Side-chain swaps in a minibinder against a UPF0113 protein

The target is a UPF0113 domain-containing protein from the TACK group of archaea, and the sequence here may cover just one domain. Its binding site is a mostly helical, hydrophobic surface bordered by charged loops.

Target sequence: MKAKAITNFLSGLGVPLVINPDLVIEKNGRYYLTNPVLKQIIRQDFFYAGVFLGKVKNGKFFPSFNLLTMISKKGANRIIIDKKSAWLFICGRDILVKGVIRILGPAKKNSNVLVVNEFGECLGFGKIVGNLSNKERSNDVAVQNVSDIGDFLRRER

Starting binder, 67 residues in three helices: SEEEEERLFYEIIDLMQQLEDKVGKSITTMMYILQGVAAELKEEGGSQTEIMKAQKETLEQILKENQ

All structures and binding effects here are model predictions, not experimental findings.

At the start, binder helix 1 lays Ile13, Met16, Gln17 and Glu20 against target Trp87, and sets Phe9 among target Cys91, Gly150, Leu153 and Arg154. Helix 2 and the loop before it hydrogen-bond to target Glu121, and the helix goes on to cover target Phe152 and Leu153. From helix 3, Gln48 hydrogen-bonds to the backbone of target Leu153. Each new design is built from the incumbent, the best design so far, and compared with it. All swaps are in the binder.

With E20Q, I27V and E44Q made together, the binder ends up binding better in the model. Gln20 keeps the hydrogen bond to target Trp87 while removing a negative charge near target Glu121, which plausibly relieves repulsion. Val27 keeps its Trp87 packing and backbone bond to Glu121 but leaves target Leu123. Position 44 makes no lasting contact. No swap is tested alone, and all three enter the new incumbent.

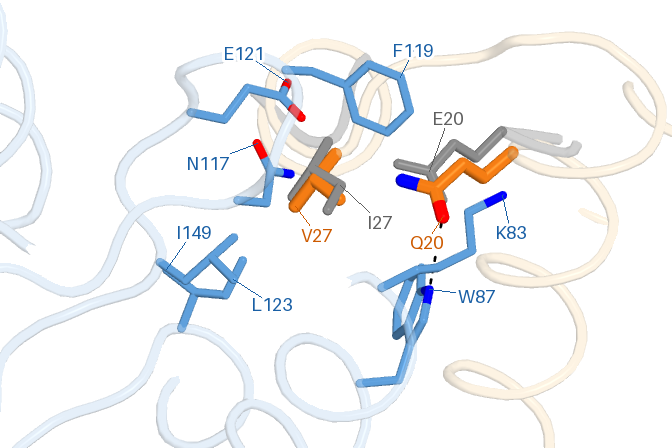
I27V and E20Q near target Trp87, Glu121 and Leu123, with old side chains gray, new ones orange and target residues blue. Throughout, dashed lines are the polar contacts of just the one model drawn; the text counts only contacts that most of the models share.

The I13M, S26H and Q35M swaps reduce predicted affinity. Met13 reaches beyond target Trp87 to Ile90 and Cys91, and Met35 stays on target Phe152. In the binder loop, His26 rests against target Glu121 without the hydrogen bond that serine makes, a loss that may outweigh the added packing. The incumbent stays.

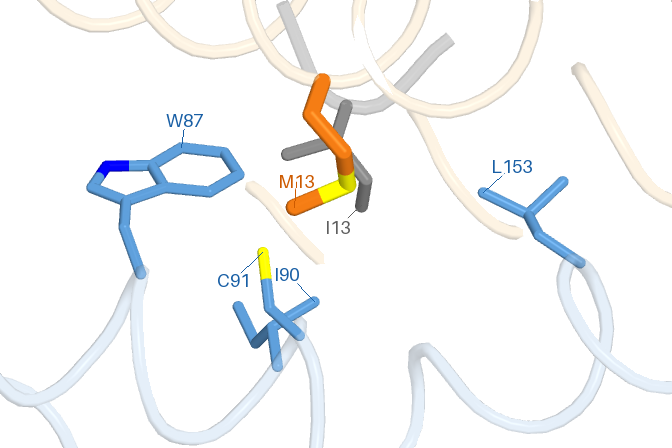
I13M beside target Trp87, Ile90 and Cys91.

With L34Y, A38M and Q48N, the binder is expected to bind far less tightly. The model cannot place it reliably, so its contacts are unknown. In the incumbent, Leu34 lies on target Leu153 and Ala38 grazes target Phe152. Larger residues may crowd that patch, while the shorter Asn48 may fail to reach the Leu153 backbone.

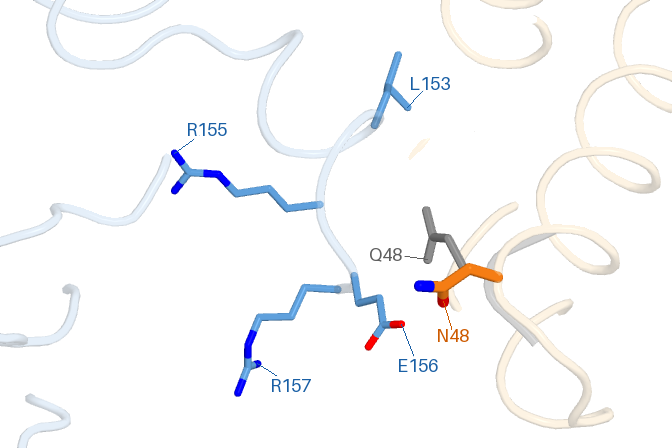
Q48N laid onto the incumbent's pose, near target Leu153 and Arg155.

As for F9M, I12L and A38Y, the modelled binder ends up binding worse. Met9 holds on to target Leu153 and Arg154 but loses Cys91 and Gly150, suggesting that a flexible chain fills this spot less well than the ring. Leu12, like isoleucine, only brushes Leu153. Tyr38 makes fuller contact with target Phe152 without rescuing the design.

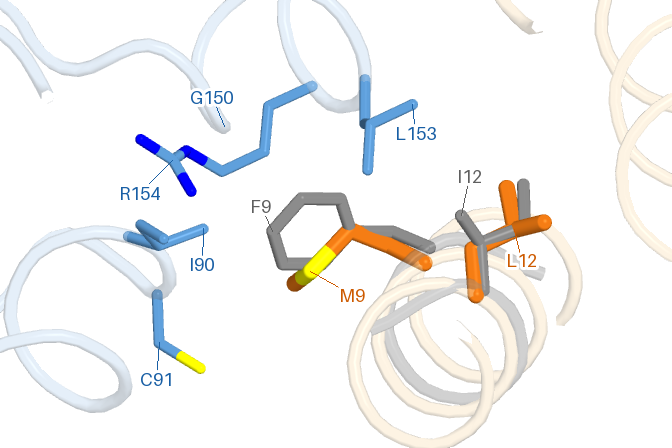
F9M and I12L near target Cys91, Leu153 and Arg154.

The I13L, Q17M and M31E swaps sharply reduce predicted affinity, and no dependable pose emerges. The incumbent's Met31 lies against target Ile149 and Phe152, where burying a carboxylate would probably be costly. The other swaps both alter residues that touch target Trp87, so they may share the blame.

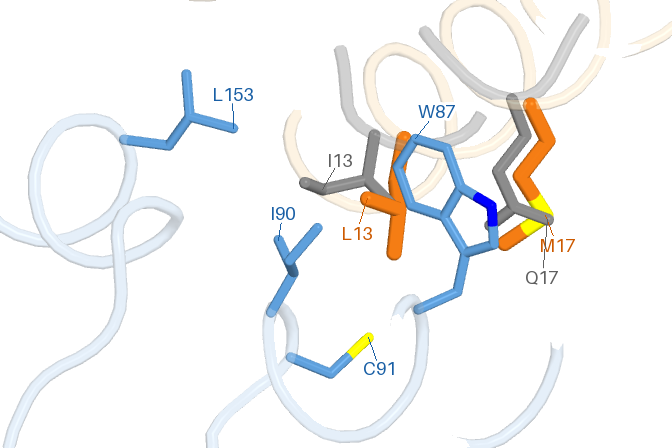
I13L and Q17M beside target Trp87, Ile90 and Cys91.

With F9L, Q17R and S26E, the binder is expected to bind less tightly. Of the phenylalanine's partners, Leu9 retains only target Leu153. Glu26 gives up the hydrogen bond to target Glu121 and puts a like charge beside it. Either change could hurt, even though Arg17 stays on target Trp87 and binder Leu34 picks up target Phe152.

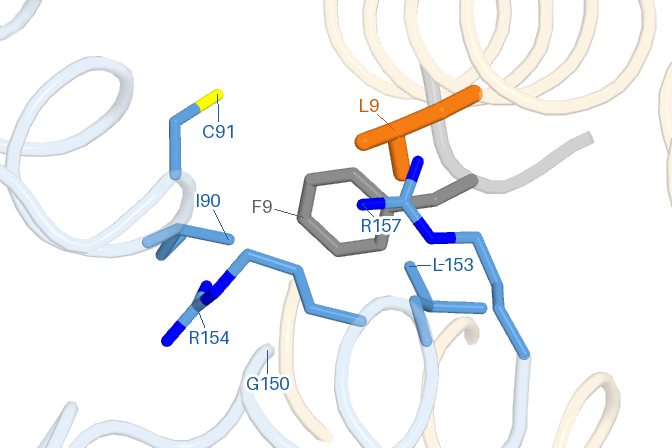
F9L among target Cys91, Gly150, Leu153 and Arg154.

For F9Y, T28Y and L34V, computed binding comes out worse. Tyr9 leaves target Gly150 but hydrogen-bonds to target Arg154 and the Ile90 backbone. Tyr28 bonds to target Thr69 and the Cys122 backbone, and Val34 adds target Phe152. These gains do not account for the result. One possible cost is the lost side-chain hydrogen bond from binder Thr28 to target Glu121.

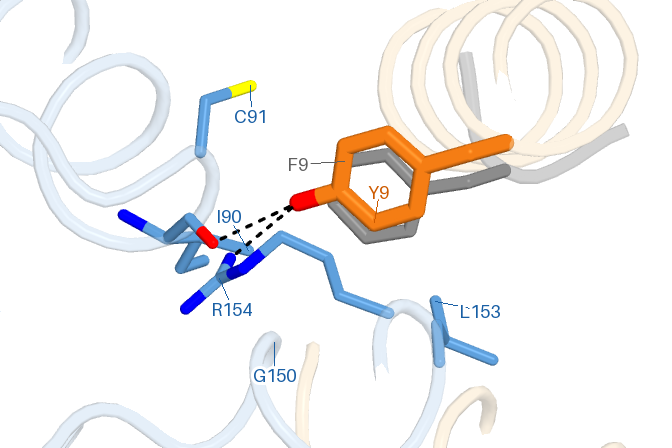
F9Y beside target Ile90, Cys91 and Arg154.

The F9I, L34M and Q55F swaps greatly reduce predicted affinity, leaving the binder's placement uncertain. Ile9 removes the aromatic ring, Met34 changes a residue resting on target Leu153, and Phe55 adds bulk where glutamine only skims target Phe152 and Leu153. Disturbed packing around Leu153 is a reasonable guess.

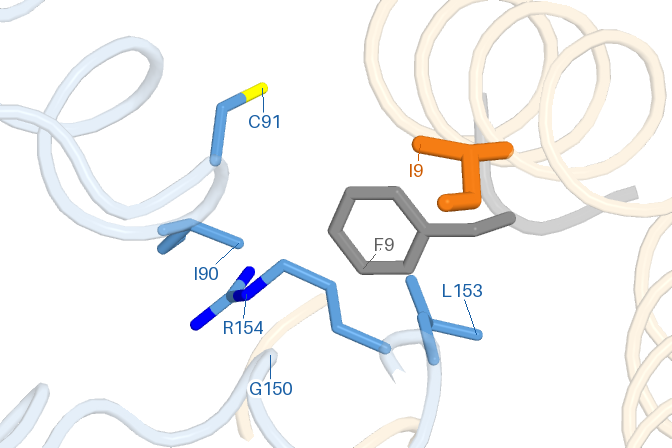
F9I near target Cys91, Gly150 and Leu153.

With M16Y, Q20N and T28E, the binder is expected to bind much less tightly. There is no trustworthy complex to inspect. Judging from the incumbent, Glu28 would bring negative charge up to target Glu121, Asn20 may be too short to hydrogen-bond to target Trp87, and Tyr16 may crowd that same ring.

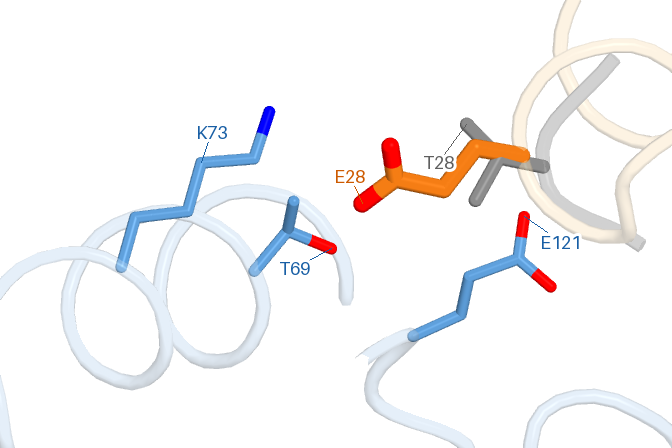
T28E with target Thr69, Lys73 and Glu121.

As for Q17H, S26K and Q55R, the binder ends up binding worse in the prediction. His17 stays on target Trp87, and Arg55 gains a salt bridge to target Glu156 and a bond to the Leu153 backbone. However, Lys26 lacks serine's hydrogen bond to target Glu121, binder Phe9 comes off target Cys91 and Leu153, and binder Met31 comes off target Phe152. New polar contacts at the edge apparently do not repay these losses.

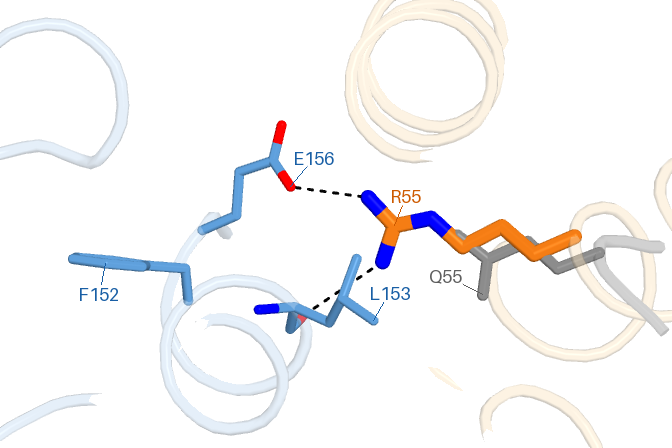
Q55R near target Phe152, Leu153 and Glu156.

The F9Y, Q20V and S26K swaps reduce computed affinity by a large margin. Tyr9 again bonds to target Arg154 and loses Gly150. Val20 touches target Trp87 but has no polar group to bond with it, Lys26 merely leans on target Glu121, and binder Ile13 slips off Trp87. Losing the hydrogen bonds to Trp87 and Glu121 together may explain the size of the drop.

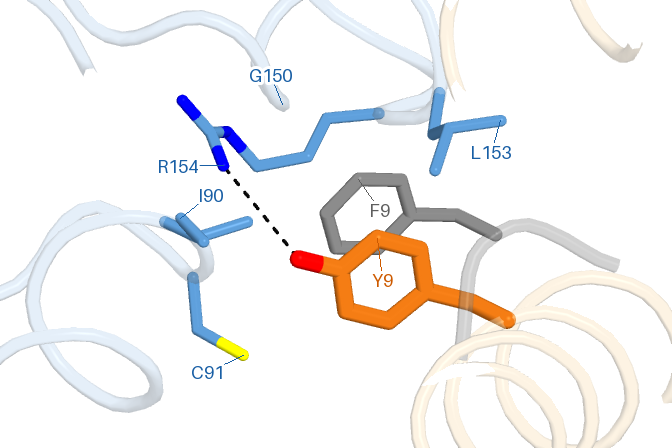
F9Y among target Cys91, Gly150, Leu153 and Arg154.

With E5Q, Y32N and K42R, the binder is expected to bind more tightly. Positions 5 and 32 have no stable target contact before or after. Arg42, unlike lysine, packs against target Arg157 and hydrogen-bonds to its backbone. That may help, though indirect effects of the other swaps cannot be excluded. This design becomes the incumbent.

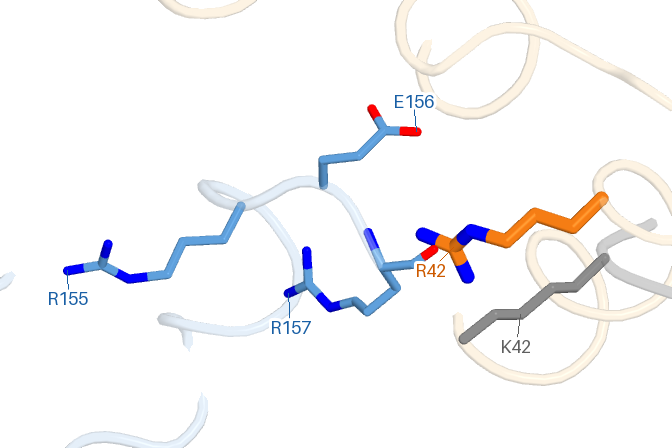
K42R beside target Arg155, Glu156 and Arg157.

For F9M, Q20K and M31F, modelled binding ends up far worse, with no reliable docking arrangement. The design replaces the Phe9 ring, the Gln20 amide that bonds to target Trp87, and the flexible Met31 on target Ile149 and Phe152. A rigid ring may fit poorly at position 31, but the effects cannot be separated.

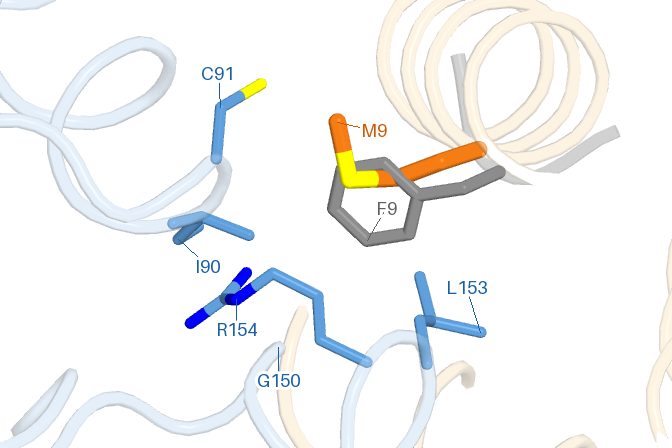
F9M near target Cys91, Leu153 and Arg154.

The I13V, Q35L and E43A swaps enhance predicted affinity. The smaller Val13 still touches target Trp87 and Cys91, Leu35 offers target Phe152 a nonpolar partner in place of an amide, and Ala43 is off the interface. The binder seems to settle differently: its Phe9 gains target Gly150, its Thr28 target Phe65 and its Met31 target Leu153, while its Val27 and Gln48 shed some packing. All three swaps carry forward.

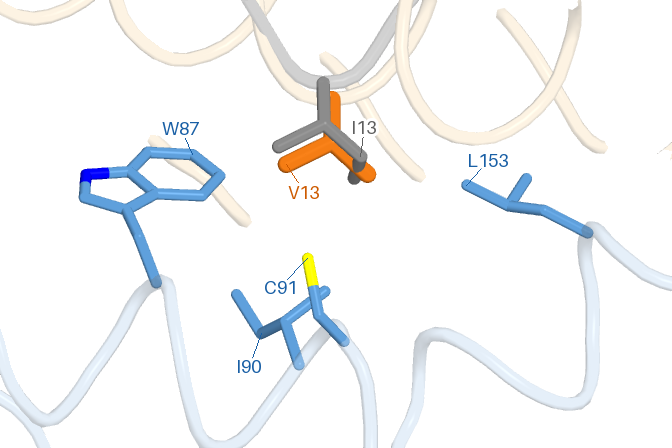
I13V beside target Trp87, Ile90 and Cys91.

With T29K, E40I and G46A, the binder is expected to bind about as tightly as before. None of these positions, in helix 2 and the following loop, steadily touches the target in either design, which fits the neutral result. Binder Leu35 picks up target Phe65 to no clear benefit, and the incumbent is kept.

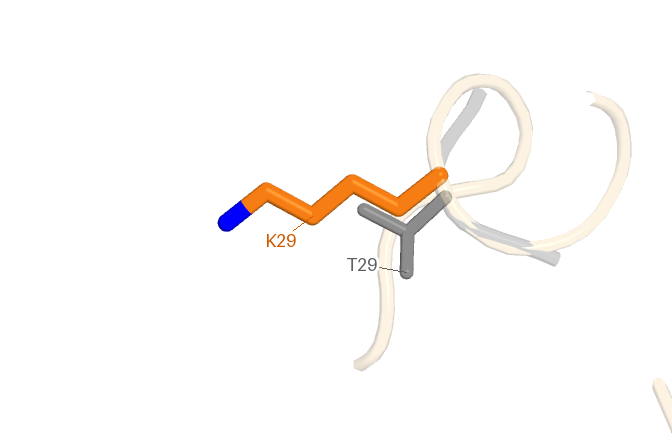
T29K, with no target residue close enough to draw.

As for Q17R, T28L and Q48N, the modelled binder ends up binding worse. Arg17 remains on target Trp87. Leu28 keeps the backbone bond to target Glu121 but loses threonine's side-chain bond and its contact with target Phe65. Asn48 no longer bonds to the backbone of target Leu153 and hardly reaches Arg155. The missing hydrogen bonds are a likely cost.

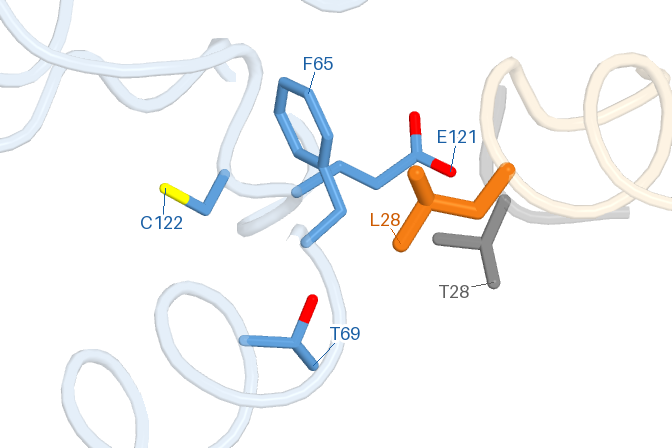
T28L near target Phe65, Thr69 and Glu121.

The K22R, L35Q and A43E swaps reduce predicted affinity. Two of them restore starting residues while Val13 stays in place. Gln35 still touches target Phe152, but binder Thr28 loses target Phe65. Because positions 22 and 43 make no regular target contact, the result points toward leucine at position 35 without isolating it.

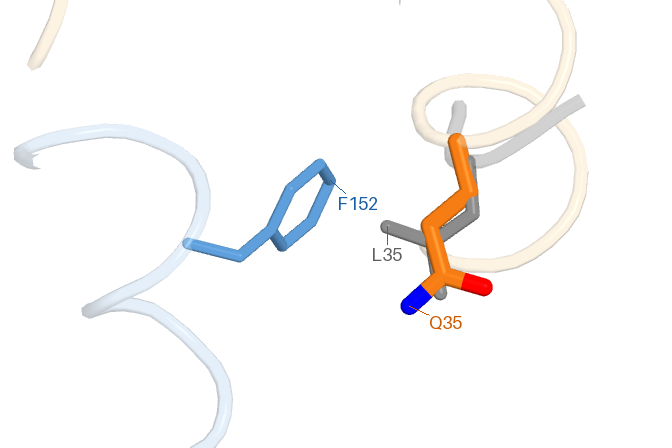
L35Q beside target Phe152.

With Q17F, T28Y and Q48Y, the binder is expected to bind far less tightly. Phe17 spreads across target Lys83, Ala86, Trp87 and Ile90, while binder Met16 and Gln20 lose Trp87 altogether, as if displaced by the new ring. Tyr28 exchanges its hydrogen bonds to target Glu121 for bonding to the Cys122 backbone. Tyr48 abandons target Leu153 and Arg155 for Arg157.

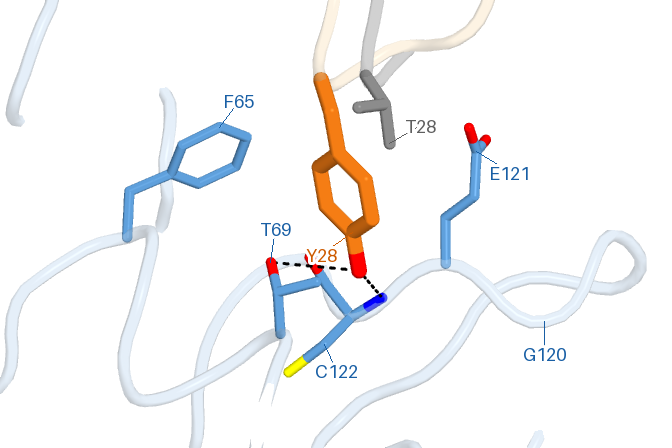
T28Y with target Phe65, Thr69, Glu121 and Cys122.

For L35W, R42L and Q48N, computed binding comes out worse. Trp35 stays on target Phe152, but binder Thr28 and Met31 lose target Phe65 and Leu153 respectively, perhaps because of the added bulk. Leu42 touches target Arg157, whereas the incumbent's Arg42 now only grazes target Glu156. Asn48 bonds to Arg157 instead of the Leu153 backbone. The incumbent stands.

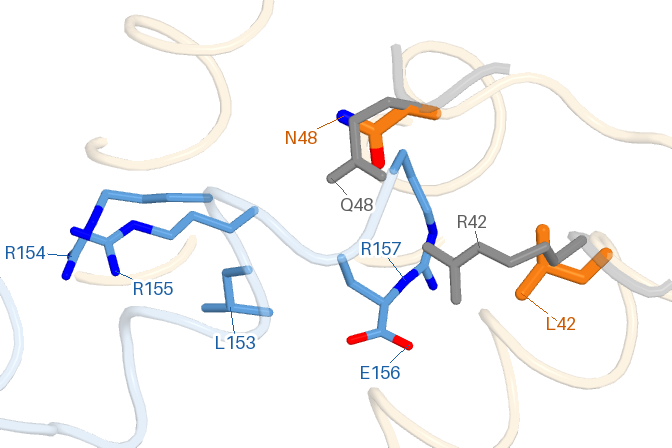
Q48N and R42L near target Leu153, Arg155, Glu156 and Arg157.

The best design overall carries E5Q, I13V, E20Q, I27V, Y32N, Q35L, K42R, E43A and E44Q. It is predicted to bind far better than the starting binder, and its interface is modelled with confidence.

Final sequence: SEEEQERLFYEIVDLMQQLQDKVGKSVTTMMNILLGVAAELRAQGGSQTEIMKAQKETLEQILKENQ

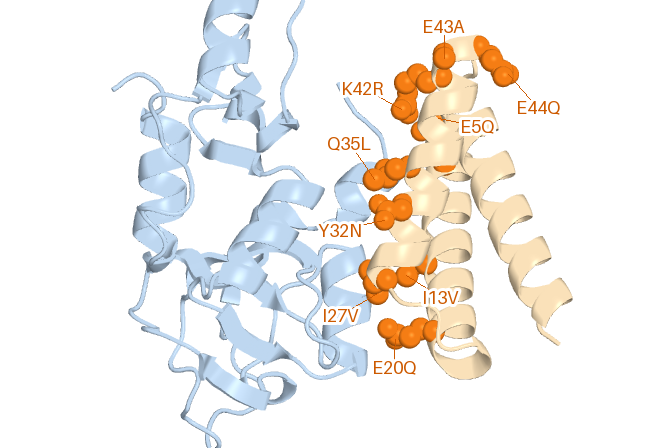
The whole final complex, with the target pale blue, the binder pale orange and side chains that differ from the start as orange spheres.

Since swaps always come in groups, preferences at single positions remain inferences. The predictions favor a closely fitted hydrophobic face. On the binder, that means phenylalanine at position 9 between target Cys91 and Leu153, and compact valines at 13 and 27 joining Met16 and Gln17 around target Trp87. Binder Met31, Leu34 and Leu35 supply medium-sized nonpolar side chains for the target patch of Phe65, Ile149, Phe152 and Leu153.

Around that face, they favor neutral polar residues of suitable reach: binder Gln20 for target Trp87, binder Thr28 for target Glu121, and binder Gln48 for the backbone of target Leu153. Serine is preferred at binder position 26, although its bond to Glu121 is absent from the final model. Binder Tyr10 on target Cys91 and the salt bridge from binder Asp21 to target Lys83 persist but are untested.

The predictions disfavor negative charge near target Glu121, charge within the hydrophobic patch, replacement of binder Phe9, and new aromatic bulk at positions that already fit. Extra contacts tend not to pay when they cost the existing hydrogen bonds or central packing.